# Fitting a Nanobody to a Hydrogenase Maturation Protease

How do you grip a surface that is both greasy and acidic? Our target, a hydrogenase maturation protease from Actinomycetes, offers a site of helices and loops where hydrophobic side chains lie among carboxylates. Covering hydrocarbon is favorable, but covering a carboxylate strips away its water, a cost that new polar partners have to repay.

Here is the target: MTSVLVGGVGELYQGDLDLGRLAVERLASEELGEGVLVEELHYGAVAVAQRLEDLRPDLLILVGAVARGREPGSVERRHLEPIPLDTAEFQAAIGDAVTGYVGIDLVVEVASGFGALPSRTVTIEVEPARVEPSEELSPEATAGLEQALELVRTELARARPGSGAAPPAGGPSPSPARASRPSTS

And here is our starting nanobody: QVQLQESGGGLVQAGGSLRLSCAASGQTEGILVTGWFRQAPGKEREFVALILGLTGFTYYADSVQGRFTISRDNAETTVYLQMNSLKPEDTAVYYCAAELGWPSRKPESYDYWGQGTQVTVSS

Here is the predicted structure of the unmutated complex.
Amino acid sequence: MTSVLVGGVGELYQGDLDLGRLAVERLASEELGEGVLVEELHYGAVAVAQRLEDLRPDLLILVGAVARGREPGSVERRHLEPIPLDTAEFQAAIGDAVTGYVGIDLVVEVASGFGALPSRTVTIEVEPARVEPSEELSPEATAGLEQALELVRTELARARPGSGAAPPAGGPSPSPARASRPSTS
Amino acid sequence: QVQLQESGGGLVQAGGSLRLSCAASGQTEGILVTGWFRQAPGKEREFVALILGLTGFTYYADSVQGRFTISRDNAETTVYLQMNSLKPEDTAVYYCAAELGWPSRKPESYDYWGQGTQVTVSS
Repeated sequence: MTSVLVGGVGELYQGDLDLGRLAVERLASEELGEGVLVEELHYGAVAVAQRLEDLRPDLLILVGAVARGREPGSVERRHLEPIPLDTAEFQAAIGDAVTGYVGIDLVVEVASGFGALPSRTVTIEVEPARVEPSEELSPEATAGLEQALELVRTELARARPGSGAAPPAGGPSPSPARASRPSTS
Repeated sequence: QVQLQESGGGLVQAGGSLRLSCAASGQTEGILVTGWFRQAPGKEREFVALILGLTGFTYYADSVQGRFTISRDNAETTVYLQMNSLKPEDTAVYYCAAELGWPSRKPESYDYWGQGTQVTVSS
């Protein structure tokens, strides 16, 4: 039984957008605790939603680079508020879903429409500095990756039974780090 | 930066129809949700409808389900609210709002707002 899924989301060989895969690569070699699965979510958003339906984790942590207009390299953790969608109606309407590599936002929309998005879903987002084709992260995204990994480890520690950590309760608080956007916590 | 401009408000008799528009300008390619909210005098701003930016899926408040339709144009720069079978209790200032993150029914989760357009439904 998988209690936590840590999903890395990104675009292979697209510079900083590959951050989610690299996060999974780093975490896969770590002892993360019982019931924790770490996985690249590199296939189509519908297939990801179906994977989530199969796993039904108690907690989903999505990690990746997402452009939001924040300072490059900044990292934000968000707890996502679920929206109750009619899954049959959504599936009938989803003919335009992207089948290639997808970002966090499309994964969340599609999984939510399938009724597969866990009620406890956290995103850990790094603002990219550079999205041109490259196998290397920018210096900003490299630093952001390290911060994102620490946030993942913190969320995992909070999810363990009997820990002294506060429950993961970060509601829909917007990041204060988004440069072009006022805080909406 | 995103700027939103509503239009299409006005006075209409009960049972009538009105179509509101929300034109977005600026850095619009990052908008993940556009929503409509309304505020009657002395009441809190309440959710009406939203449309998801990537899939185009829609969600409605119970009070307007079946009467209102949110949609967007082919270029996805203008969002519409078609309001049919209007009732006096639909009288309010209608606001469009946009968000670059995960959508919400709560007004405080939206960063960008239009100025509002008055809809008045006479009995």

Everything said here about structure and binding comes from computation, and none of it from measurement. Residues are numbered sequentially along each chain, without an antibody numbering scheme. A script chooses the swaps, all in the nanobody, and each mutant is built from and compared with the best design so far, which we'll call the reference.

## The edges of the contact patch

We begin with R105G, in the binder's third recognition loop, CDR3, where Arg105 only grazes the target's Pro84. The swap is predicted to weaken binding, and the mutant has no reliable bound position. So faint a contact hardly explains that, though glycine may leave the loop too flexible. We keep the arginine.

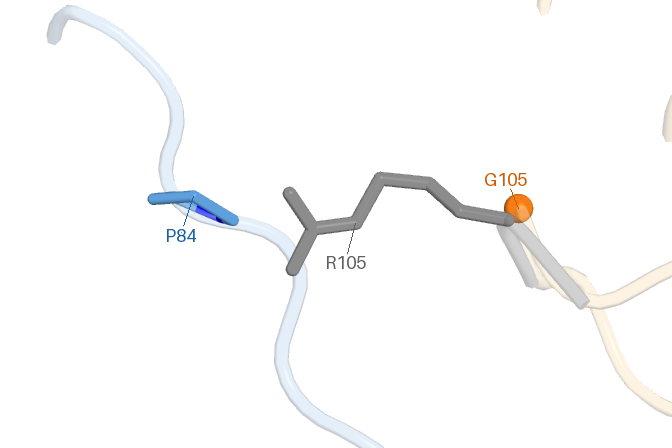
R105G is laid onto the reference pose near the target's Pro84, with the old side chain in gray, the new residue in orange and the target in blue. Throughout, dashed lines are the polar contacts of just the one model drawn; some don't hold up in repeat predictions, and the text doesn't count them.

Over in CDR2, T58K replaces a threonine that has no lasting contact with the target. This mutant ranks lower, and its placement becomes uncertain. With no interaction to lose at that position, the contacts leave the result unexplained. The starting design remains our reference.

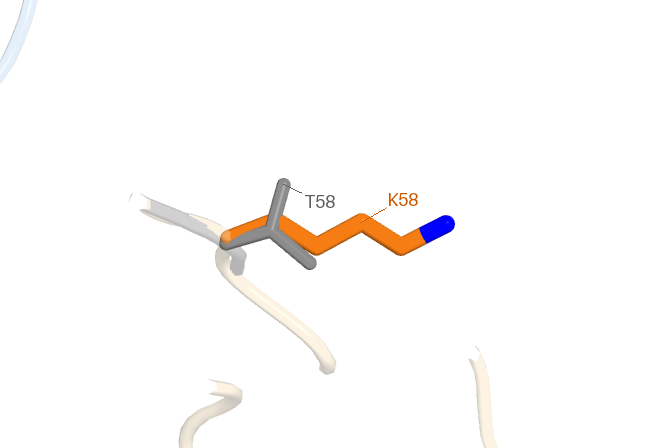
T58K is overlaid on the reference pose, with no target residue near enough to draw.

Back in CDR3, consider P103V. The binder's Pro103 rests against the target's Ile83, and valine is similarly small and hydrophobic. The mutant is predicted to bind more weakly, with no dependable pose. Proline's ring also restrains the backbone, so we might infer that it helps position the binder's neighboring Trp102 on a hydrophobic patch. Proline stays.

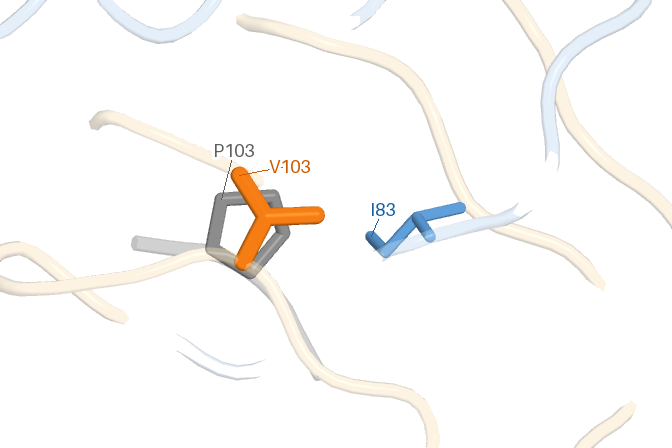
P103V is superimposed on the reference pose beside the target's Ile83.

G101Q adds a polar side chain to the same loop, where the binder's Gly101 just brushes the target's Arg68. It is predicted to diminish binding, and no clear docking arrangement emerges. Perhaps glutamine lacks room, or the loop needs a bend that glycine makes more easily. We leave this swap behind.

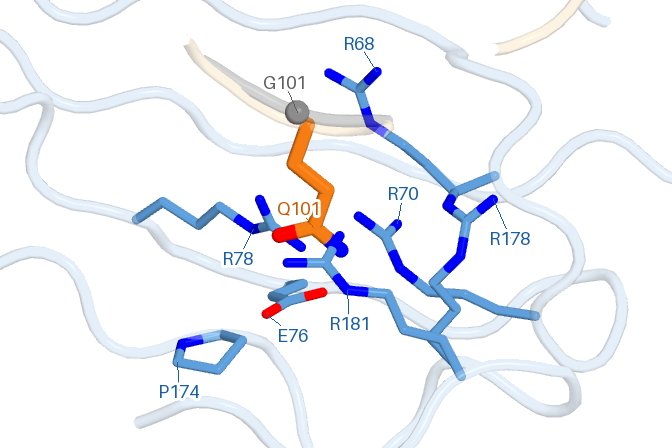
G101Q is laid onto the reference pose among target residues including Arg68, Arg70, Glu76 and Arg78.

## CDR1 and the target's Asp105

Now take V33A, which trims a CDR1 valine that makes no consistent contact with the target. The mutant ranks higher and becomes the reference. The binder's Ala33 has no steady partner either, but the nanobody shifts on the target. A smaller side chain may let the loops settle differently, although no direct contact accounts for the gain.

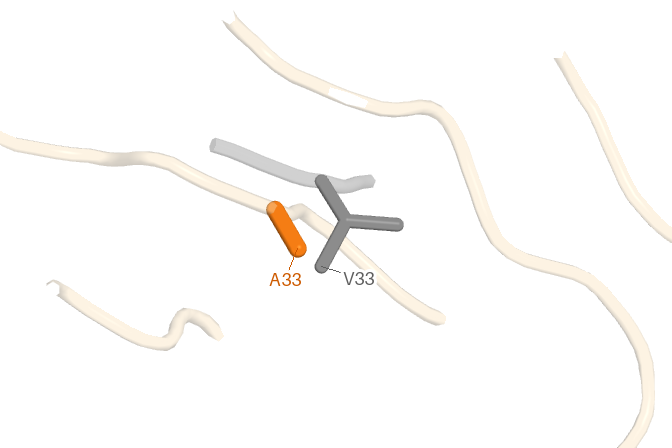
V33A is shown close up, with no target residue within drawing range.

Next door, the binder's Leu32 leans on the target's Asp105, and L32I moves its branch point closer to the backbone. This swap is predicted to strengthen binding, so we carry it forward. Isoleucine still meets Asp105, but the pose shifts again: the binder's Phe57 gains packing against the target's Ile94, and the binder's Arg105 gains a hydrogen bond to the target's backbone at Pro82. The benefit plausibly comes from reseating the wider interface.

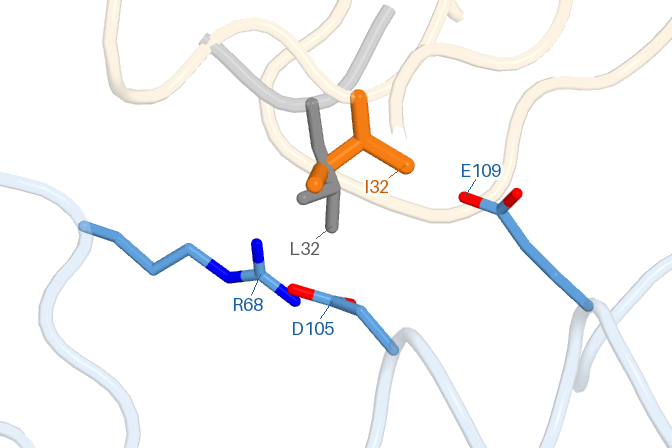
L32I appears with the target's Arg68, Asp105 and Glu109.

## CDR2 and the target's helices

Let's change two CDR2 leucines together, with L52I and L54P. The binder's Leu52 lies against the target's Leu85 and Glu109. Its Leu54 covers the target's Asp105, Leu106 and Glu109, and hydrogen-bonds to that glutamate through its backbone.

The mutant is predicted to bind far more weakly, has no convincing pose, and is dropped. Proline lacks the backbone NH that a carboxylate needs as a partner, which makes L54P a natural suspect, but we cannot separate the two swaps.

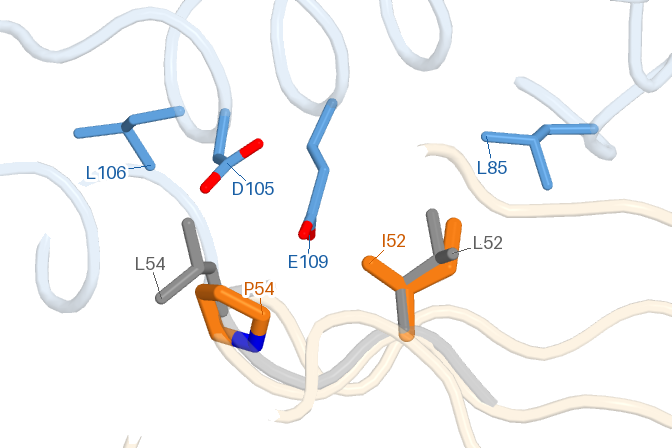
L52I and L54P are overlaid on the reference pose near the target's Leu85, Asp105, Leu106 and Glu109.

What about L50Y with L54I? The binder's Leu50 only skims the target's Ile83, while its Leu54 makes the helix contacts we just saw. This pair ranks far lower and cannot be placed with confidence, so both leucines stay. Tyrosine may crowd its neighbors, or isoleucine may fit the helix poorly. Both mutants that alter position 54 suggest a preference for leucine's shape, though neither isolates it.

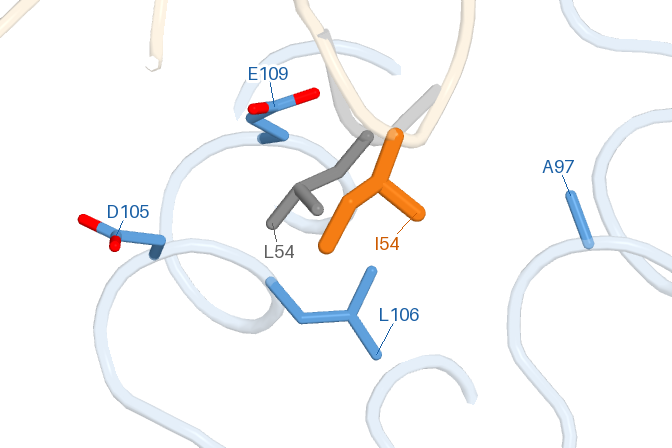
L54I is superimposed on the reference pose with the target's Ala97, Asp105, Leu106 and Glu109.

F57Y and S104R span CDR2 and CDR3. The binder's Phe57 nestles among the target's Leu85, Phe90, Ile94 and Gly113, while the binder's Ser104 touches and hydrogen-bonds to the target's Glu81.

Together the swaps are predicted to diminish binding sharply, leaving no trustworthy pose, and we take neither. Tyrosine could be pushing a hydroxyl into greasy surroundings. Arginine complements glutamate in charge, but could be too long for a spot that suits serine. Either or both may be responsible.

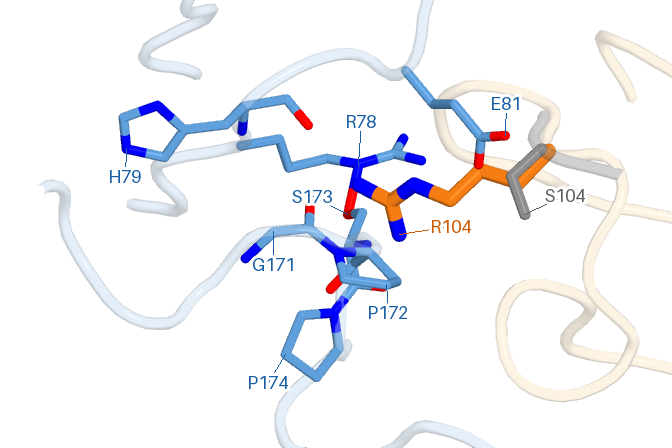
S104R is laid onto the reference pose near target residues including Arg78, His79 and Glu81.

With G53S, we give a small side chain to a CDR2 glycine that lightly touches the target's Glu109. The swap is predicted to boost binding and joins the reference. The serine itself has no persistent target contact, but a hydrogen bond appears between the backbones of the binder's Thr58 and the target's Asp86. Serine may therefore act indirectly, by biasing the loop's shape.

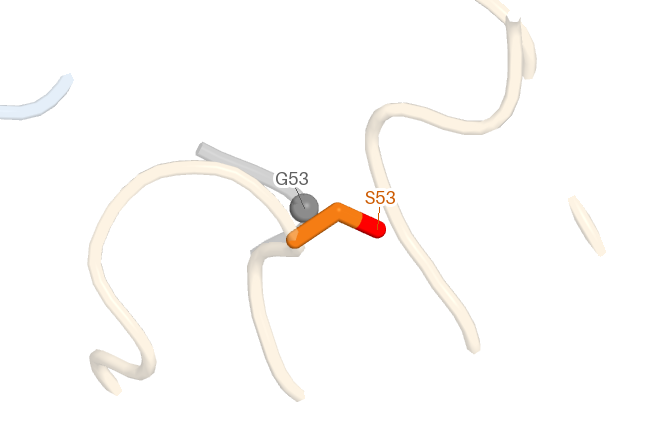
G53S is shown close up, with no target residue near enough to include.

Now we combine L50I and L52G. The binder's Leu50 is at the fringe of the target's Ile83, and its Leu52 presses on the target's Leu85 and Glu109. The mutant is predicted to bind more tightly, and both swaps go forward.

On the binder, Ile50 keeps that marginal touch, Gly52 has no stable target contact, and Tyr59 picks up packing on the target's Leu85. The backbone bond to the target's Asp86 disappears, so it seems dispensable. Removing bulk may let neighboring residues settle against the target, but the credit belongs to the pair.

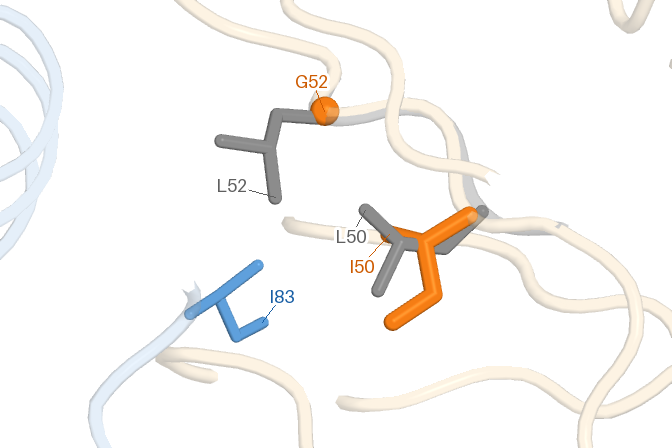
L50I and L52G appear with the target's Ile83, the previous binder laid onto the new pose.

Here T58K comes up again, with the binder's Thr58 now just reaching the target's Leu85. The mutant ranks higher and becomes our reference. The lysine makes only glancing contact with the target's Leu85 and Glu89. Attraction to the glutamate is conceivable, though no salt bridge is seen. Since this same swap ranks lower in the starting design, its value probably depends on how the intervening swaps position the loop.

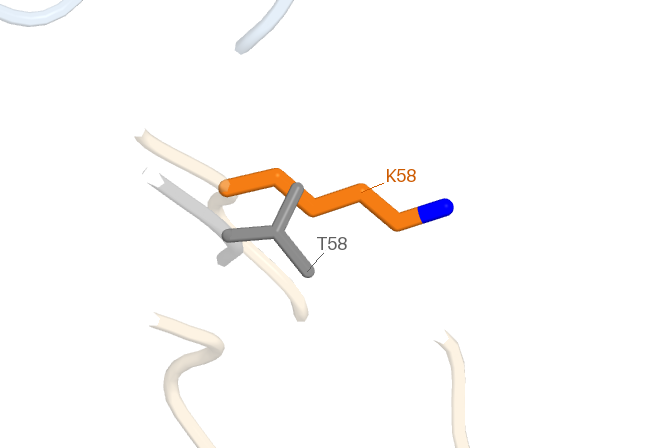
T58K is shown in the updated nanobody, with no target residue close enough to draw.

T55W puts a large aromatic ring into CDR2. The binder's Thr55 sits against the target's Phe90, Ala97 and Glu109, and hydrogen-bonds to the glutamate through both backbone and side chain. The swap is predicted to weaken binding greatly, and the mutant finds no well-defined pose. Tryptophan probably overfills the space while taking a hydroxyl partner away from the carboxylate. We retain threonine.

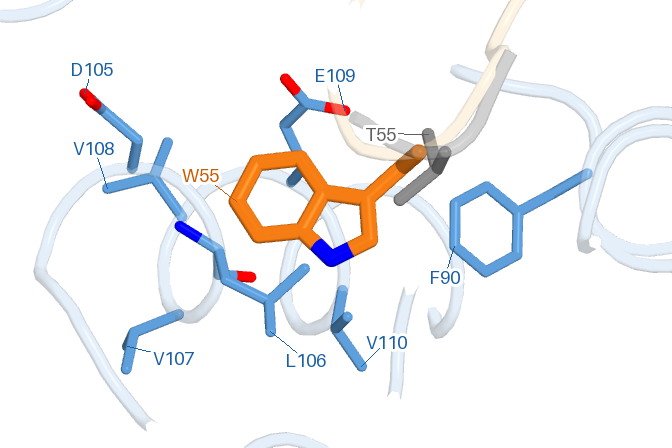
T55W is overlaid on the reference pose among target residues including Phe90, Leu106 and Glu109.

One step along, G56T changes a binder glycine in faint contact with the target's Ala93. This mutant ranks far lower, its bound arrangement is unresolved, and glycine stays. A branched side chain might collide with the target's helix or strain the binder's turn. The original contact alone cannot tell us which.

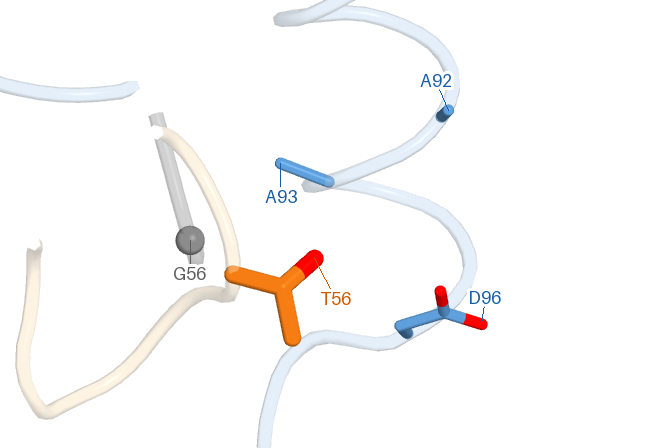
G56T appears beside the target's Ala92, Ala93 and Asp96.

## Around the target's Glu81 and Asp105

Consider I50W together with R105N. The binder's Ile50 scarcely meets the target's Ile83. Its Arg105, by now, lies against the target's Glu81, holds it through a salt bridge and a backbone hydrogen bond, and also bonds to the backbone of the target's Pro82.

The mutant is predicted to bind much more weakly, with no credible pose, so we discard it. Asparagine lacks arginine's charge and reach, and tryptophan may be too bulky. That fits the earlier results with R105G and the pair containing L50Y, but we cannot divide the blame.

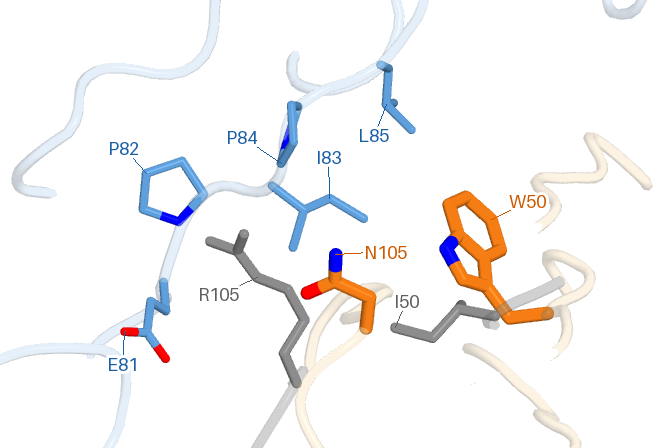
I50W and R105N are shown with the target's stretch from Glu81 to Leu85.

In CDR1, I32L restores the original leucine where the binder's Ile32 rests on the target's Asp105. The swap is predicted to diminish binding, and isoleucine stays. Leucine still contacts Asp105, and the binder's Thr55 even gains packing on the target's Ile94, so the contacts don't explain the loss. Still, the comparison favors isoleucine in both directions, perhaps because its branching steadies the loop.

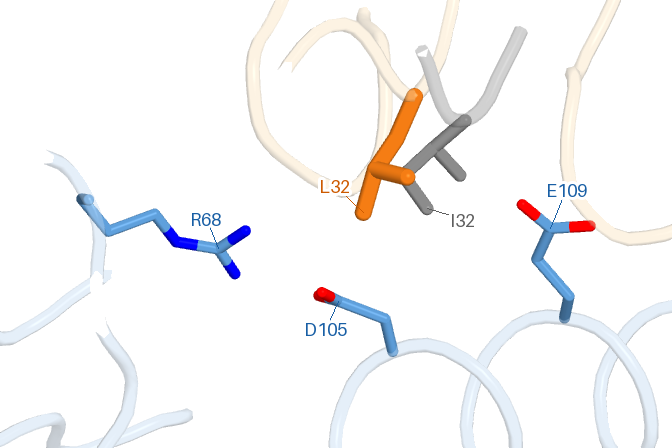
I32L appears with the target's Arg68, Asp105 and Glu109.

## The interface as a whole

Our best design carries L32I, V33A, L50I, L52G, G53S and T58K. It ranks far higher than the start, and its interface is predicted with confidence.

Here is its sequence: QVQLQESGGGLVQAGGSLRLSCAASGQTEGIIATGWFRQAPGKEREFVAIIGSLTGFKYYADSVQGRFTISRDNAETTVYLQMNSLKPEDTAVYYCAAELGWPSRKPESYDYWGQGTQVTVSS

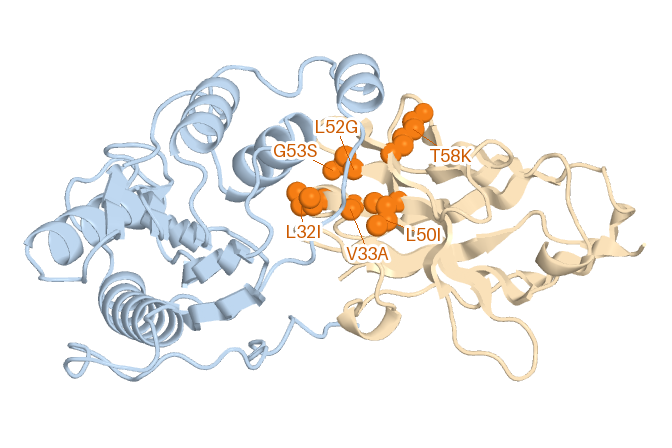
The whole complex shows the target in pale blue and the binder in pale orange, with side chains that differ from the start as orange spheres.

So what does this target want? The predictions favor hydrophobic cover with polar partners placed at the glutamates. In CDR2, Leu54 lies on the target's Asp105, Leu106 and Glu109, and compact Thr55 hydrogen-bonds to that glutamate. The binder's aromatic Phe57 and Tyr59 together cover the target's Ile83, Pro84, Leu85 and Phe90.

In CDR3, Trp102 spans the target's Leu80, Ile83, Val108, Glu109 and Ser112, although neither it nor the binder's Tyr59 is tested by a swap. The binder's small, polar Ser104 and long, positive Arg105 attend to the target's Glu81, while the loop's backbone bonds to the target's Arg68 and Arg78.

Around that core, the predictions favor modest side chains in the binder: isoleucine at 32, alanine at 33, serine at 53, and isoleucine at 50 paired with glycine at 52. Lysine at 58 is favored only in the remodeled setting. They argue against bulk at 55, against the tested replacements for Gly56, Gly101 and Pro103, and against stripping away Arg105. More tentatively, since those swaps come in pairs, they disfavor replacing Leu54 or introducing an aromatic ring at 50, tyrosine at 57 or arginine at 104.